# A helical minibinder against the strands and loops of GldH

The site on GldH, a gliding motility lipoprotein from Marivirga, posed a problem of mixed chemistry. Its strands and loops set aromatic and aliphatic side chains among charges and polar backbone groups, so a binder had to cover greasy surface without stranding polar atoms.

Target sequence: MKQYLNSLFLLFLAFVAFSCTENRYYEENIDFSDRIWQMNETASFTFNIDDDSSYYELYLNLRNDVQYPYRNIYVHYTLQDSTDRELEKELQNIQLFDPKTGEPFGSGVSSIYSHQVLLKDSVLFPREGRYTIALKQYMRTDSLQGVYSVGLRIDKQSSSVNP

Starting binder, 91 residues: GFEELMEEIVEILEENAEDSEEEVTEEEFLMKLFLLQMAVLEIGKKVKSMSEDELEQEIFNRVMAVPGIKDEYAKRIFWAILSYFRELRRQ

In silico complex, binder last:
Amino acid sequence: MKQYLNSLFLLFLAFVAFSCTENRYYEENIDFSDRIWQMNETASFTFNIDDDSSYYELYLNLRNDVQYPYRNIYVHYTLQDSTDRELEKELQNIQLFDPKTGEPFGSGVSSIYSHQVLLKDSVLFPREGRYTIALKQYMRTDSLQGVYSVGLRIDKQSSSVNP
Amino acid sequence: GFEELMEEIVEILEENAEDSEEEVTEEEFLMKLFLLQMAVLEIGKKVKSMSEDELEQEIFNRVMAVPGIKDEYAKRIFWAILSYFRELRRQ
Repeated sequence: MKQYLNSLFLLFLAFVAFSCTENRYYEENIDFSDRIWQMNETASFTFNIDDDSSYYELYLNLRNDVQYPYRNIYVHYTLQDSTDRELEKELQNIQLFDPKTGEPFGSGVSSIYSHQVLLKDSVLFPREGRYTIALKQYMRTDSLQGVYSVGLRIDKQSSSVNP
Repeated sequence: GFEELMEEIVEILEENAEDSEEEVTEEEFLMKLFLLQMAVLEIGKKVKSMSEDELEQEIFNRVMAVPGIKDEYAKRIFWAILSYFRELRRQ
């Protein structure tokens, strides 16, 4: 058996093993008809937490086109538990383009950009159960042009049981 | 300036009251206005030592703490106050 074939196979297996590591716990996206995110349109994401001893990372997904007129997006974020009690309410200011160079942080083909931006790091939920995150655009316009979709991705991190 | 900001906030609160299904009493209106005026004055005392992110969060928290303002009007008030402090910090 040729030495180079065995080495190439082992490199492939190592690459596949690293590529198969996935922390994605939840991911959903909401499309906006007409590519407009209205100020009264709440993007709501409901998910279940089955391990309240682990930390989670929350990411915003955004797809916009070149007609999106801003370099950032303000997002109103709320978190509710299964009794619809509000646990958190925050304003998030998310940079879509490097303010110094003007280059996009997201990736895109032609006129459409996809962004996946950290919203919150190391979130610990108070109990197992159902939660809802609601996002609203908080730009200085009622009708935010050039937004195709907004989404939520949640990654599960390591356990917090042994601090 | 400050007077122009407070006039703009009054206009927004008047629109909020007109858009409300429940009658907004004069006392309720004046309480909202007082809370927002105090927020602007208190933020003004420390704005020069705040980062942009801190300023944005503080304004947001103070506006959200005022009961009875519908989301669209709360957003307009947030932007009015933020624009005021951005201009103030440039001077």

All structures and binding effects here were predicted from computer models, not measured. The binder's third and fourth helices faced the site. Each trial made swaps in the best binder so far, called the parent sequence.

## Aspartate 71 to glutamate, alanine 74 to leucine

Predicted binding moved downward in this trial. On the fourth helix, Asp71 had formed a salt bridge with target Lys136, while Ala74 grazed target Tyr138. Both swaps added bulk, but the variant had no reliable pose to explain the loss.

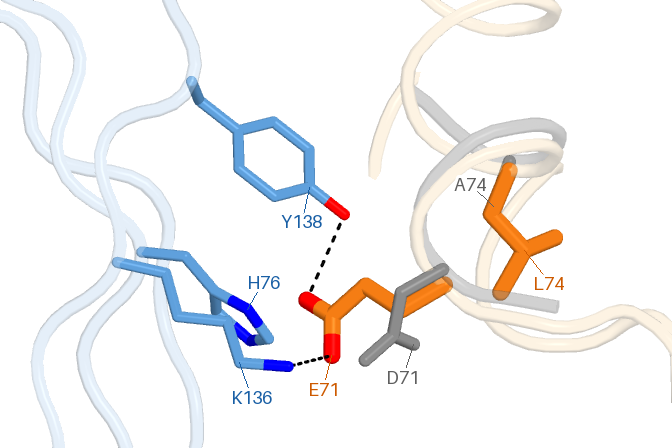
Glutamate 71 and leucine 74 near target His76, Lys136 and Tyr138, with old side chains gray, new ones orange and target residues blue. Only one of the repeated predictions is pictured each time, with dashes for its possible hydrogen bonds; the text counts only contacts that most of the models share.

## Glutamate 72 to aspartate, phenylalanine 78 to leucine

Versus the parent sequence, this variant was predicted to bind worse. Glu72 had rested on target Met39, and Phe78 on target Leu91 and Tyr138. Smaller side chains may have covered these less well, although the new placement was uncertain.

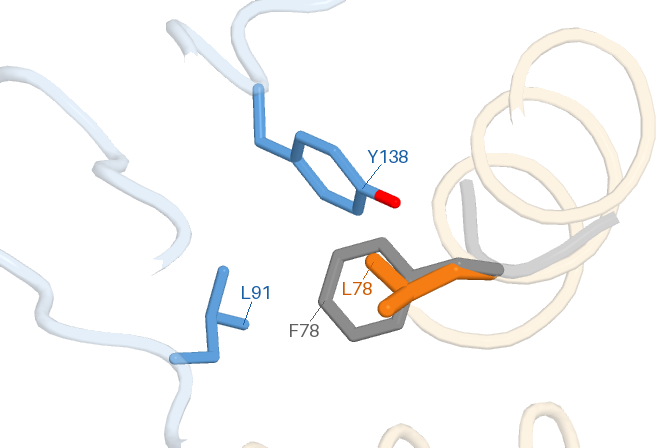
Phenylalanine 78 to leucine, beside target Leu91 and Tyr138.

## Glutamate 56 to tyrosine, lysine 75 to isoleucine

This variant was dropped, with far worse predicted binding. Glu56, on the third helix, had hydrogen-bonded to target Tyr74 and Asn93. Lys75 had lain against target Tyr138 and bonded to the loop backbone at Met139 and Thr141, which isoleucine's side chain could not do. No dependable pose emerged.

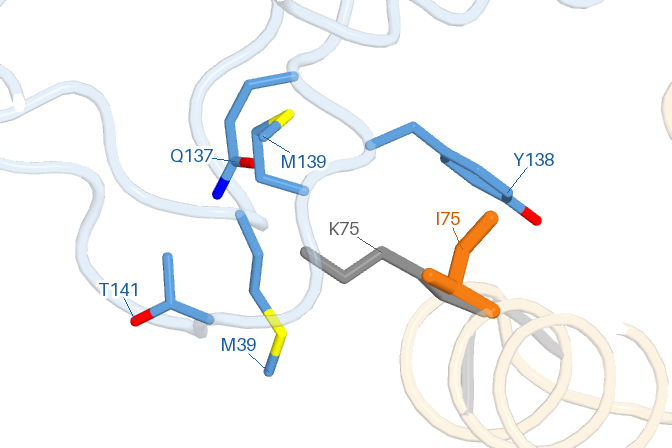
Lysine 75 to isoleucine, overlaid on the earlier pose, near target Tyr138, Met139 and Thr141.

## Phenylalanine 60 to leucine, tryptophan 79 to phenylalanine

With these swaps, modelled binding got much worse. Phe60 had spanned target His76, Lys89, Glu90, Leu91 and Tyr138. Trp79 had pressed on target Tyr74, Met139 and Arg140 and hydrogen-bonded to the Tyr138 backbone. The pose became uncertain, plausibly because surface area and the indole's donor were lost.

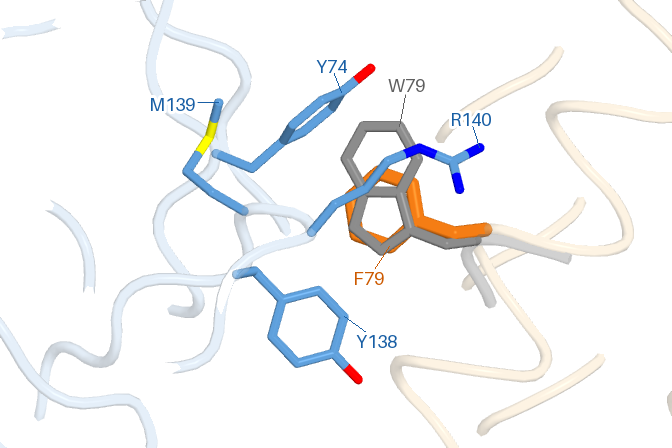
Tryptophan 79 to phenylalanine, among target Tyr74, Tyr138, Met139 and Arg140.

## Phenylalanine 60 to tyrosine, phenylalanine 78 to threonine

Predicted binding fell steeply. Both rings had touched target Leu91 and Tyr138. Tyrosine retained a ring, whereas threonine was small and polar, making it the likelier cause, though no convincing pose was available to judge from.

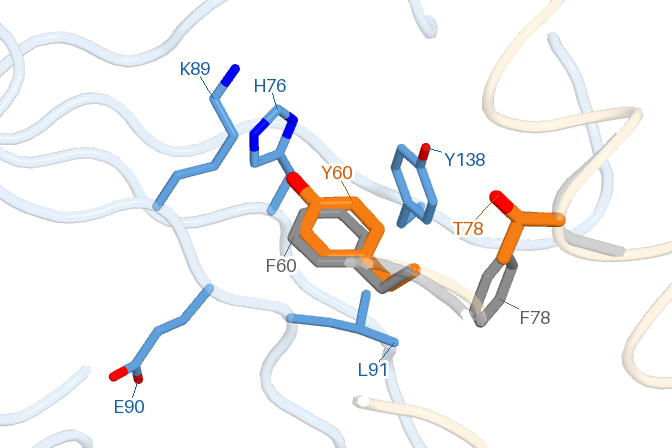
Tyrosine 60 and threonine 78, overlaid on the earlier pose, near target His76, Leu91 and Tyr138.

## Leucine 82 to threonine, arginine 86 to leucine

Against the parent sequence, this pair was expected to bind worse. Leu82 had brushed target Tyr74, and Arg86 had hydrogen-bonded to it. Neither replacement kept a lasting contact, and binder Glu56 lost its bond to target Asn93, suggesting that this edge had loosened.

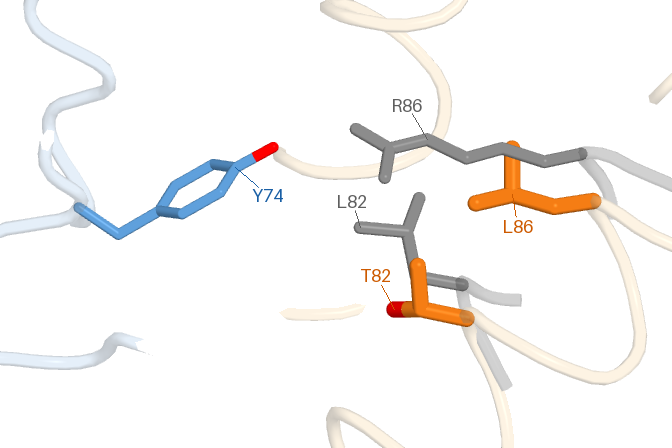
Leucine 82 to threonine and arginine 86 to leucine, beside target Tyr74.

## Aspartate 71 to tryptophan, tryptophan 79 to isoleucine

This variant was discarded, as its computed binding was far worse. It gave up the salt bridge to target Lys136 and the indole against the target loop. With no trustworthy pose, the swaps could not be separated, though removing Trp79 had accompanied a large loss before.

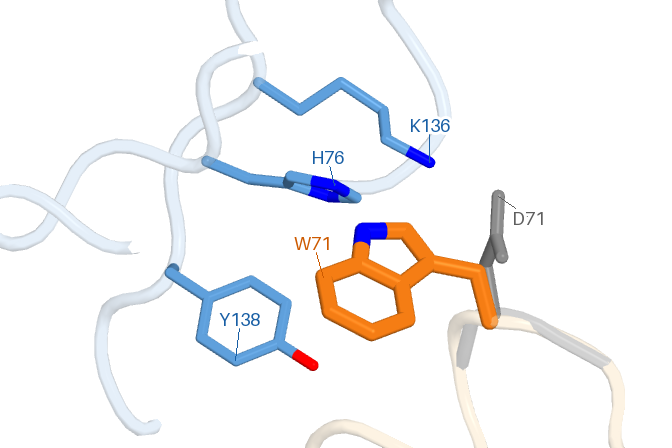
Aspartate 71 to tryptophan, overlaid on the earlier pose, near target His76, Lys136 and Tyr138.

## Phenylalanine 60 to tyrosine, serine 83 to aspartate

Here predicted binding got better, and the variant became the parent sequence. Tyr60 preserved the ring's packing and added a hydrogen bond to target His76. Asp83 replaced serine's hydrogen bond to target Arg140 with a salt bridge, although binder Arg86 now lay near that same positive charge. Either swap could have supplied the gain, and Thr78 now looked more responsible for the earlier loss with Tyr60.

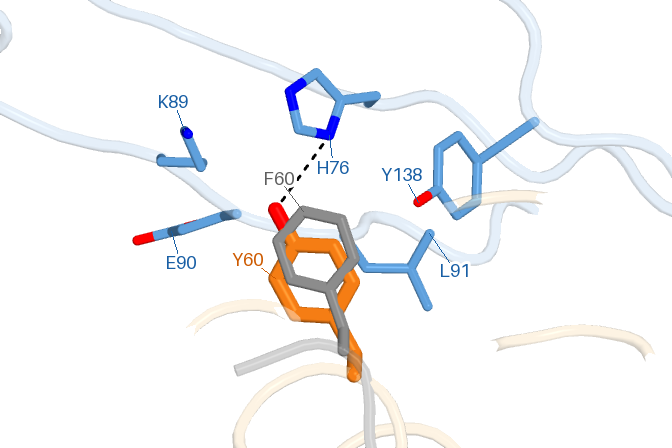
Phenylalanine 60 to tyrosine, against target His76, Lys89, Glu90, Leu91 and Tyr138.

## Tyrosine 60 to serine, tryptophan 79 to valine

Modelled binding turned sharply downward. Serine and valine were probably too small to replace the rings covering the target's strands and loop, and neither was likely to reproduce their hydrogen bonds. The variant could not be placed reliably.

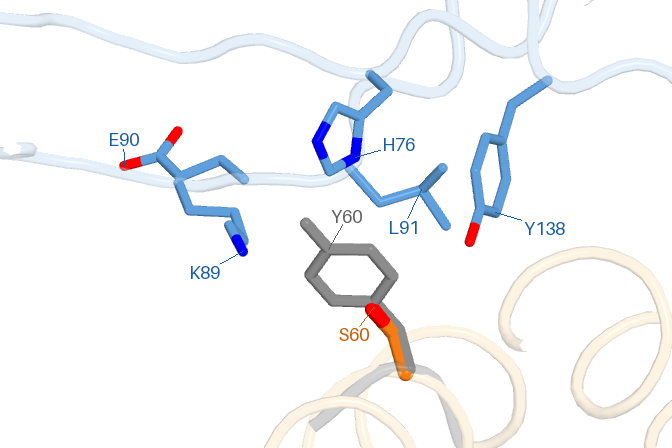
Tyrosine 60 to serine, overlaid on the earlier pose, near target His76, Leu91 and Tyr138.

## Alanine 74 to tyrosine, lysine 75 to glutamate

Relative to the parent sequence, this variant was predicted to bind far worse. Glutamate could not donate Lys75's hydrogen bonds to the target backbone, and tyrosine might have crowded target Tyr138, which alanine had only skimmed. An uncertain pose left both explanations tentative.

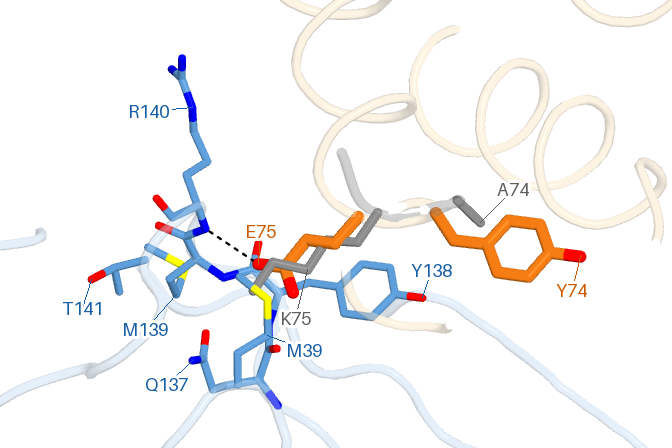
Tyrosine 74 and glutamate 75, near target Tyr138, Met139 and Thr141.

## Glutamate 56 to leucine, aspartate 71 to proline

This variant was set aside for worse predicted binding. Leu56 packed against target Tyr74, Leu91 and Asn93 but forfeited glutamate's hydrogen bonds. Pro71 scarcely reached target Lys136, ending the salt bridge. The added nonpolar contact apparently did not repay these losses.

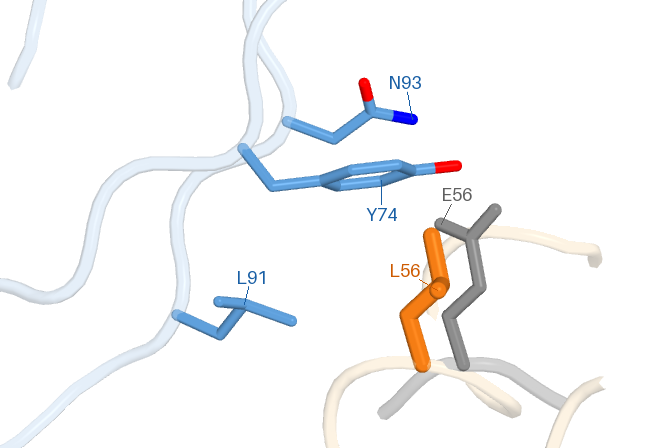
Glutamate 56 to leucine, beside target Tyr74, Leu91 and Asn93.

## Methionine 64 to glutamate, aspartate 71 to tryptophan

With this pair, computed binding improved, and both swaps entered the parent sequence. On the third helix, Glu64 kept methionine's packing against target Lys89 and added a salt bridge. Trp71 traded its predecessor's salt bridge for broad contact with target Met39, His76, Lys136 and Tyr138, plus a hydrogen bond to the Met39 backbone. Neither swap was isolated, but Trp71 was evidently tolerable, pointing to Ile79 in its earlier trial.

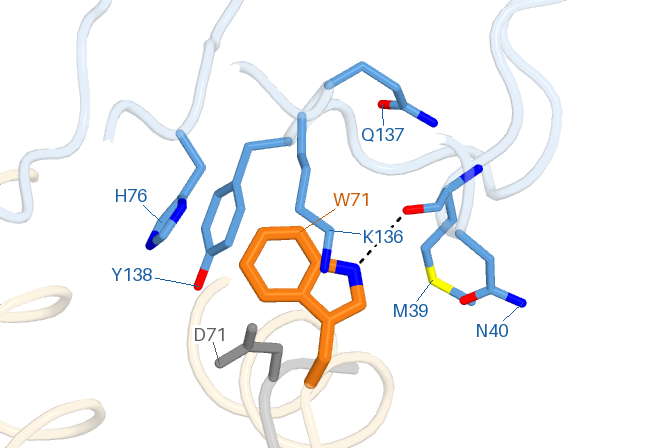
Aspartate 71 to tryptophan, among target Met39, His76, Lys136 and Tyr138.

## Glutamate 56 to leucine, lysine 75 to glycine

Predicted binding dropped a long way. Leu56 again touched target Tyr74 and Asn93 without hydrogen bonds. Gly75 hardly met target Tyr138, losing lysine's packing on Met39 and its bonds to the loop backbone. Every replacement of Lys75 had accompanied a large loss, suggesting that its reach and amine mattered.

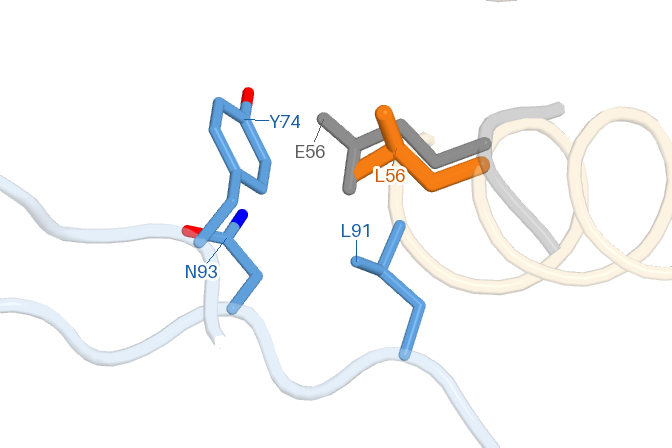
Glutamate 56 to leucine, near target Tyr74, Leu91 and Asn93.

## Glutamate 64 to glutamine, phenylalanine 78 to leucine

Versus the parent sequence, this variant was modelled as binding worse. Neutral Gln64 offered target Lys89 a hydrogen bond in place of a salt bridge. Leu78 only grazed target Leu91 and Tyr138, and binder Tyr60 also lost touch with Tyr138, as though Phe78 had supported an aromatic cluster.

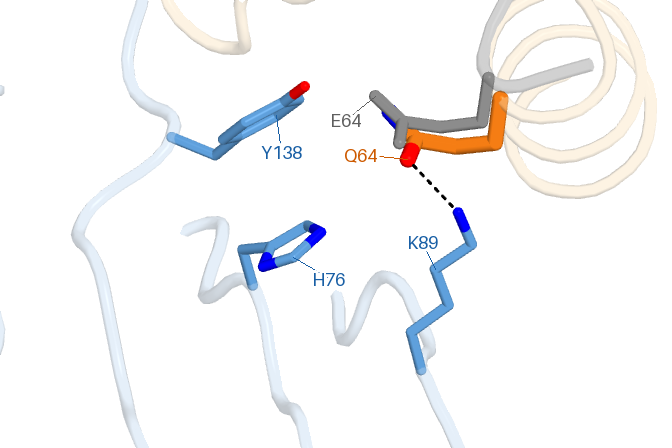
Glutamate 64 to glutamine, near target His76, Lys89 and Tyr138.

## Glutamate 64 to aspartate, phenylalanine 78 to asparagine

This variant was rejected, its predicted binding being far worse. Asp64 retained both packing and salt bridge with target Lys89. Asn78 touched target Tyr138 but not Leu91, and binder Tyr60 again left Tyr138. A small polar amide on this nonpolar patch was the likelier cause.

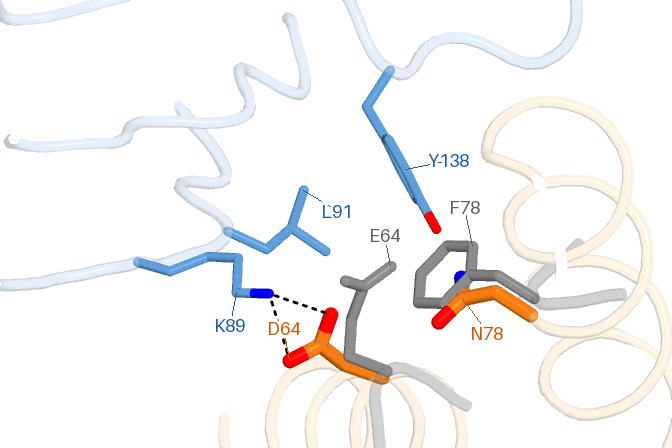
Aspartate 64 and asparagine 78, near target Lys89, Leu91 and Tyr138.

## Aspartate 53 to serine, alanine 74 to lysine

This time predicted binding got better, and the swaps were carried forward. On the third helix, Ser53 lost aspartate's faint contact with target Asn93. Lys74 gave up alanine's light touch on target Tyr138 and brought its charge near the likewise positive target Lys89. These contacts did not explain the gain.

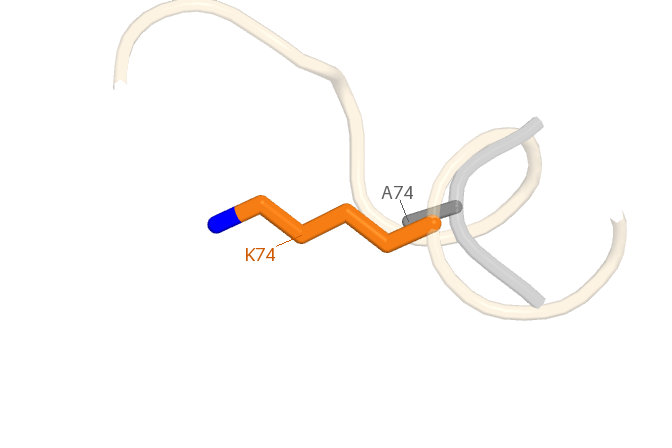
Alanine 74 to lysine, with no target residue near enough to be drawn.

## Glutamate 72 to tyrosine, phenylalanine 78 to tyrosine

Modelled binding went steeply downward. Tyr72 put a bulky ring where glutamate had met target Met39, while Tyr78 added a hydroxyl where phenylalanine had packed against target Leu91 and Tyr138. Either might have fitted poorly, but no credible pose showed which.

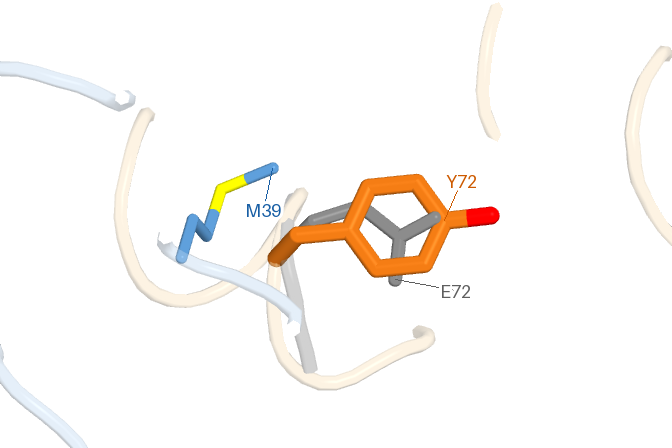
Glutamate 72 to tyrosine, overlaid on the earlier pose, beside target Met39.

## What the site asked of a binder

The best design carried Ser53, Tyr60, Glu64, Trp71, Lys74 and Asp83. It was predicted to bind far better than the start, through a confidently modelled interface.

Final sequence: GFEELMEEIVEILEENAEDSEEEVTEEEFLMKLFLLQMAVLEIGKKVKSMSESELEQEIYNRVEAVPGIKWEYKKRIFWAILDYFRELRRQ

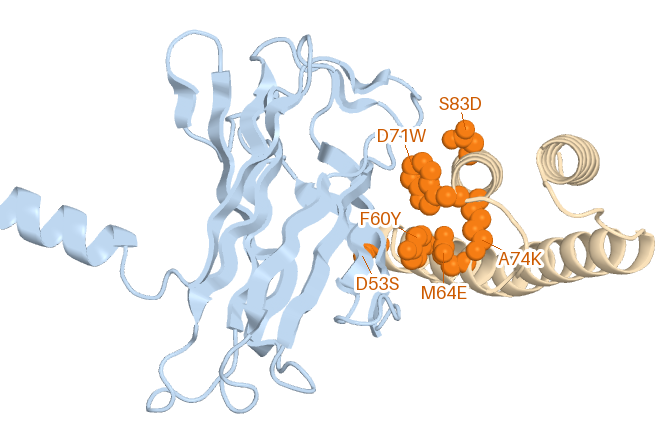
The final complex, with the target pale blue, the binder pale orange and side chains differing from the start as orange spheres.

The predictions favored an aromatic core around target Leu91 and Tyr138: binder Tyr60, Phe78 and Trp79, joined by Trp71. They also favored polar anchors, with binder Lys75 bonding to the loop backbone, Glu56 to target Tyr74 and Asn93, and Arg86 to Tyr74. Binder Gln57, never varied, bonded to the target's Leu91 backbone. Acids at binder positions 64 and 83 complemented target Lys89 and Arg140, and binder Glu72 lay against Met39.

The changes to avoid, on these predictions, were removing the ring at binder position 60, shrinking Trp79, making position 78 smaller or more polar, and stripping the hydrogen-bonding groups from Glu56 or Lys75. Because all swaps came in pairs, these preferences for single positions remained inferences.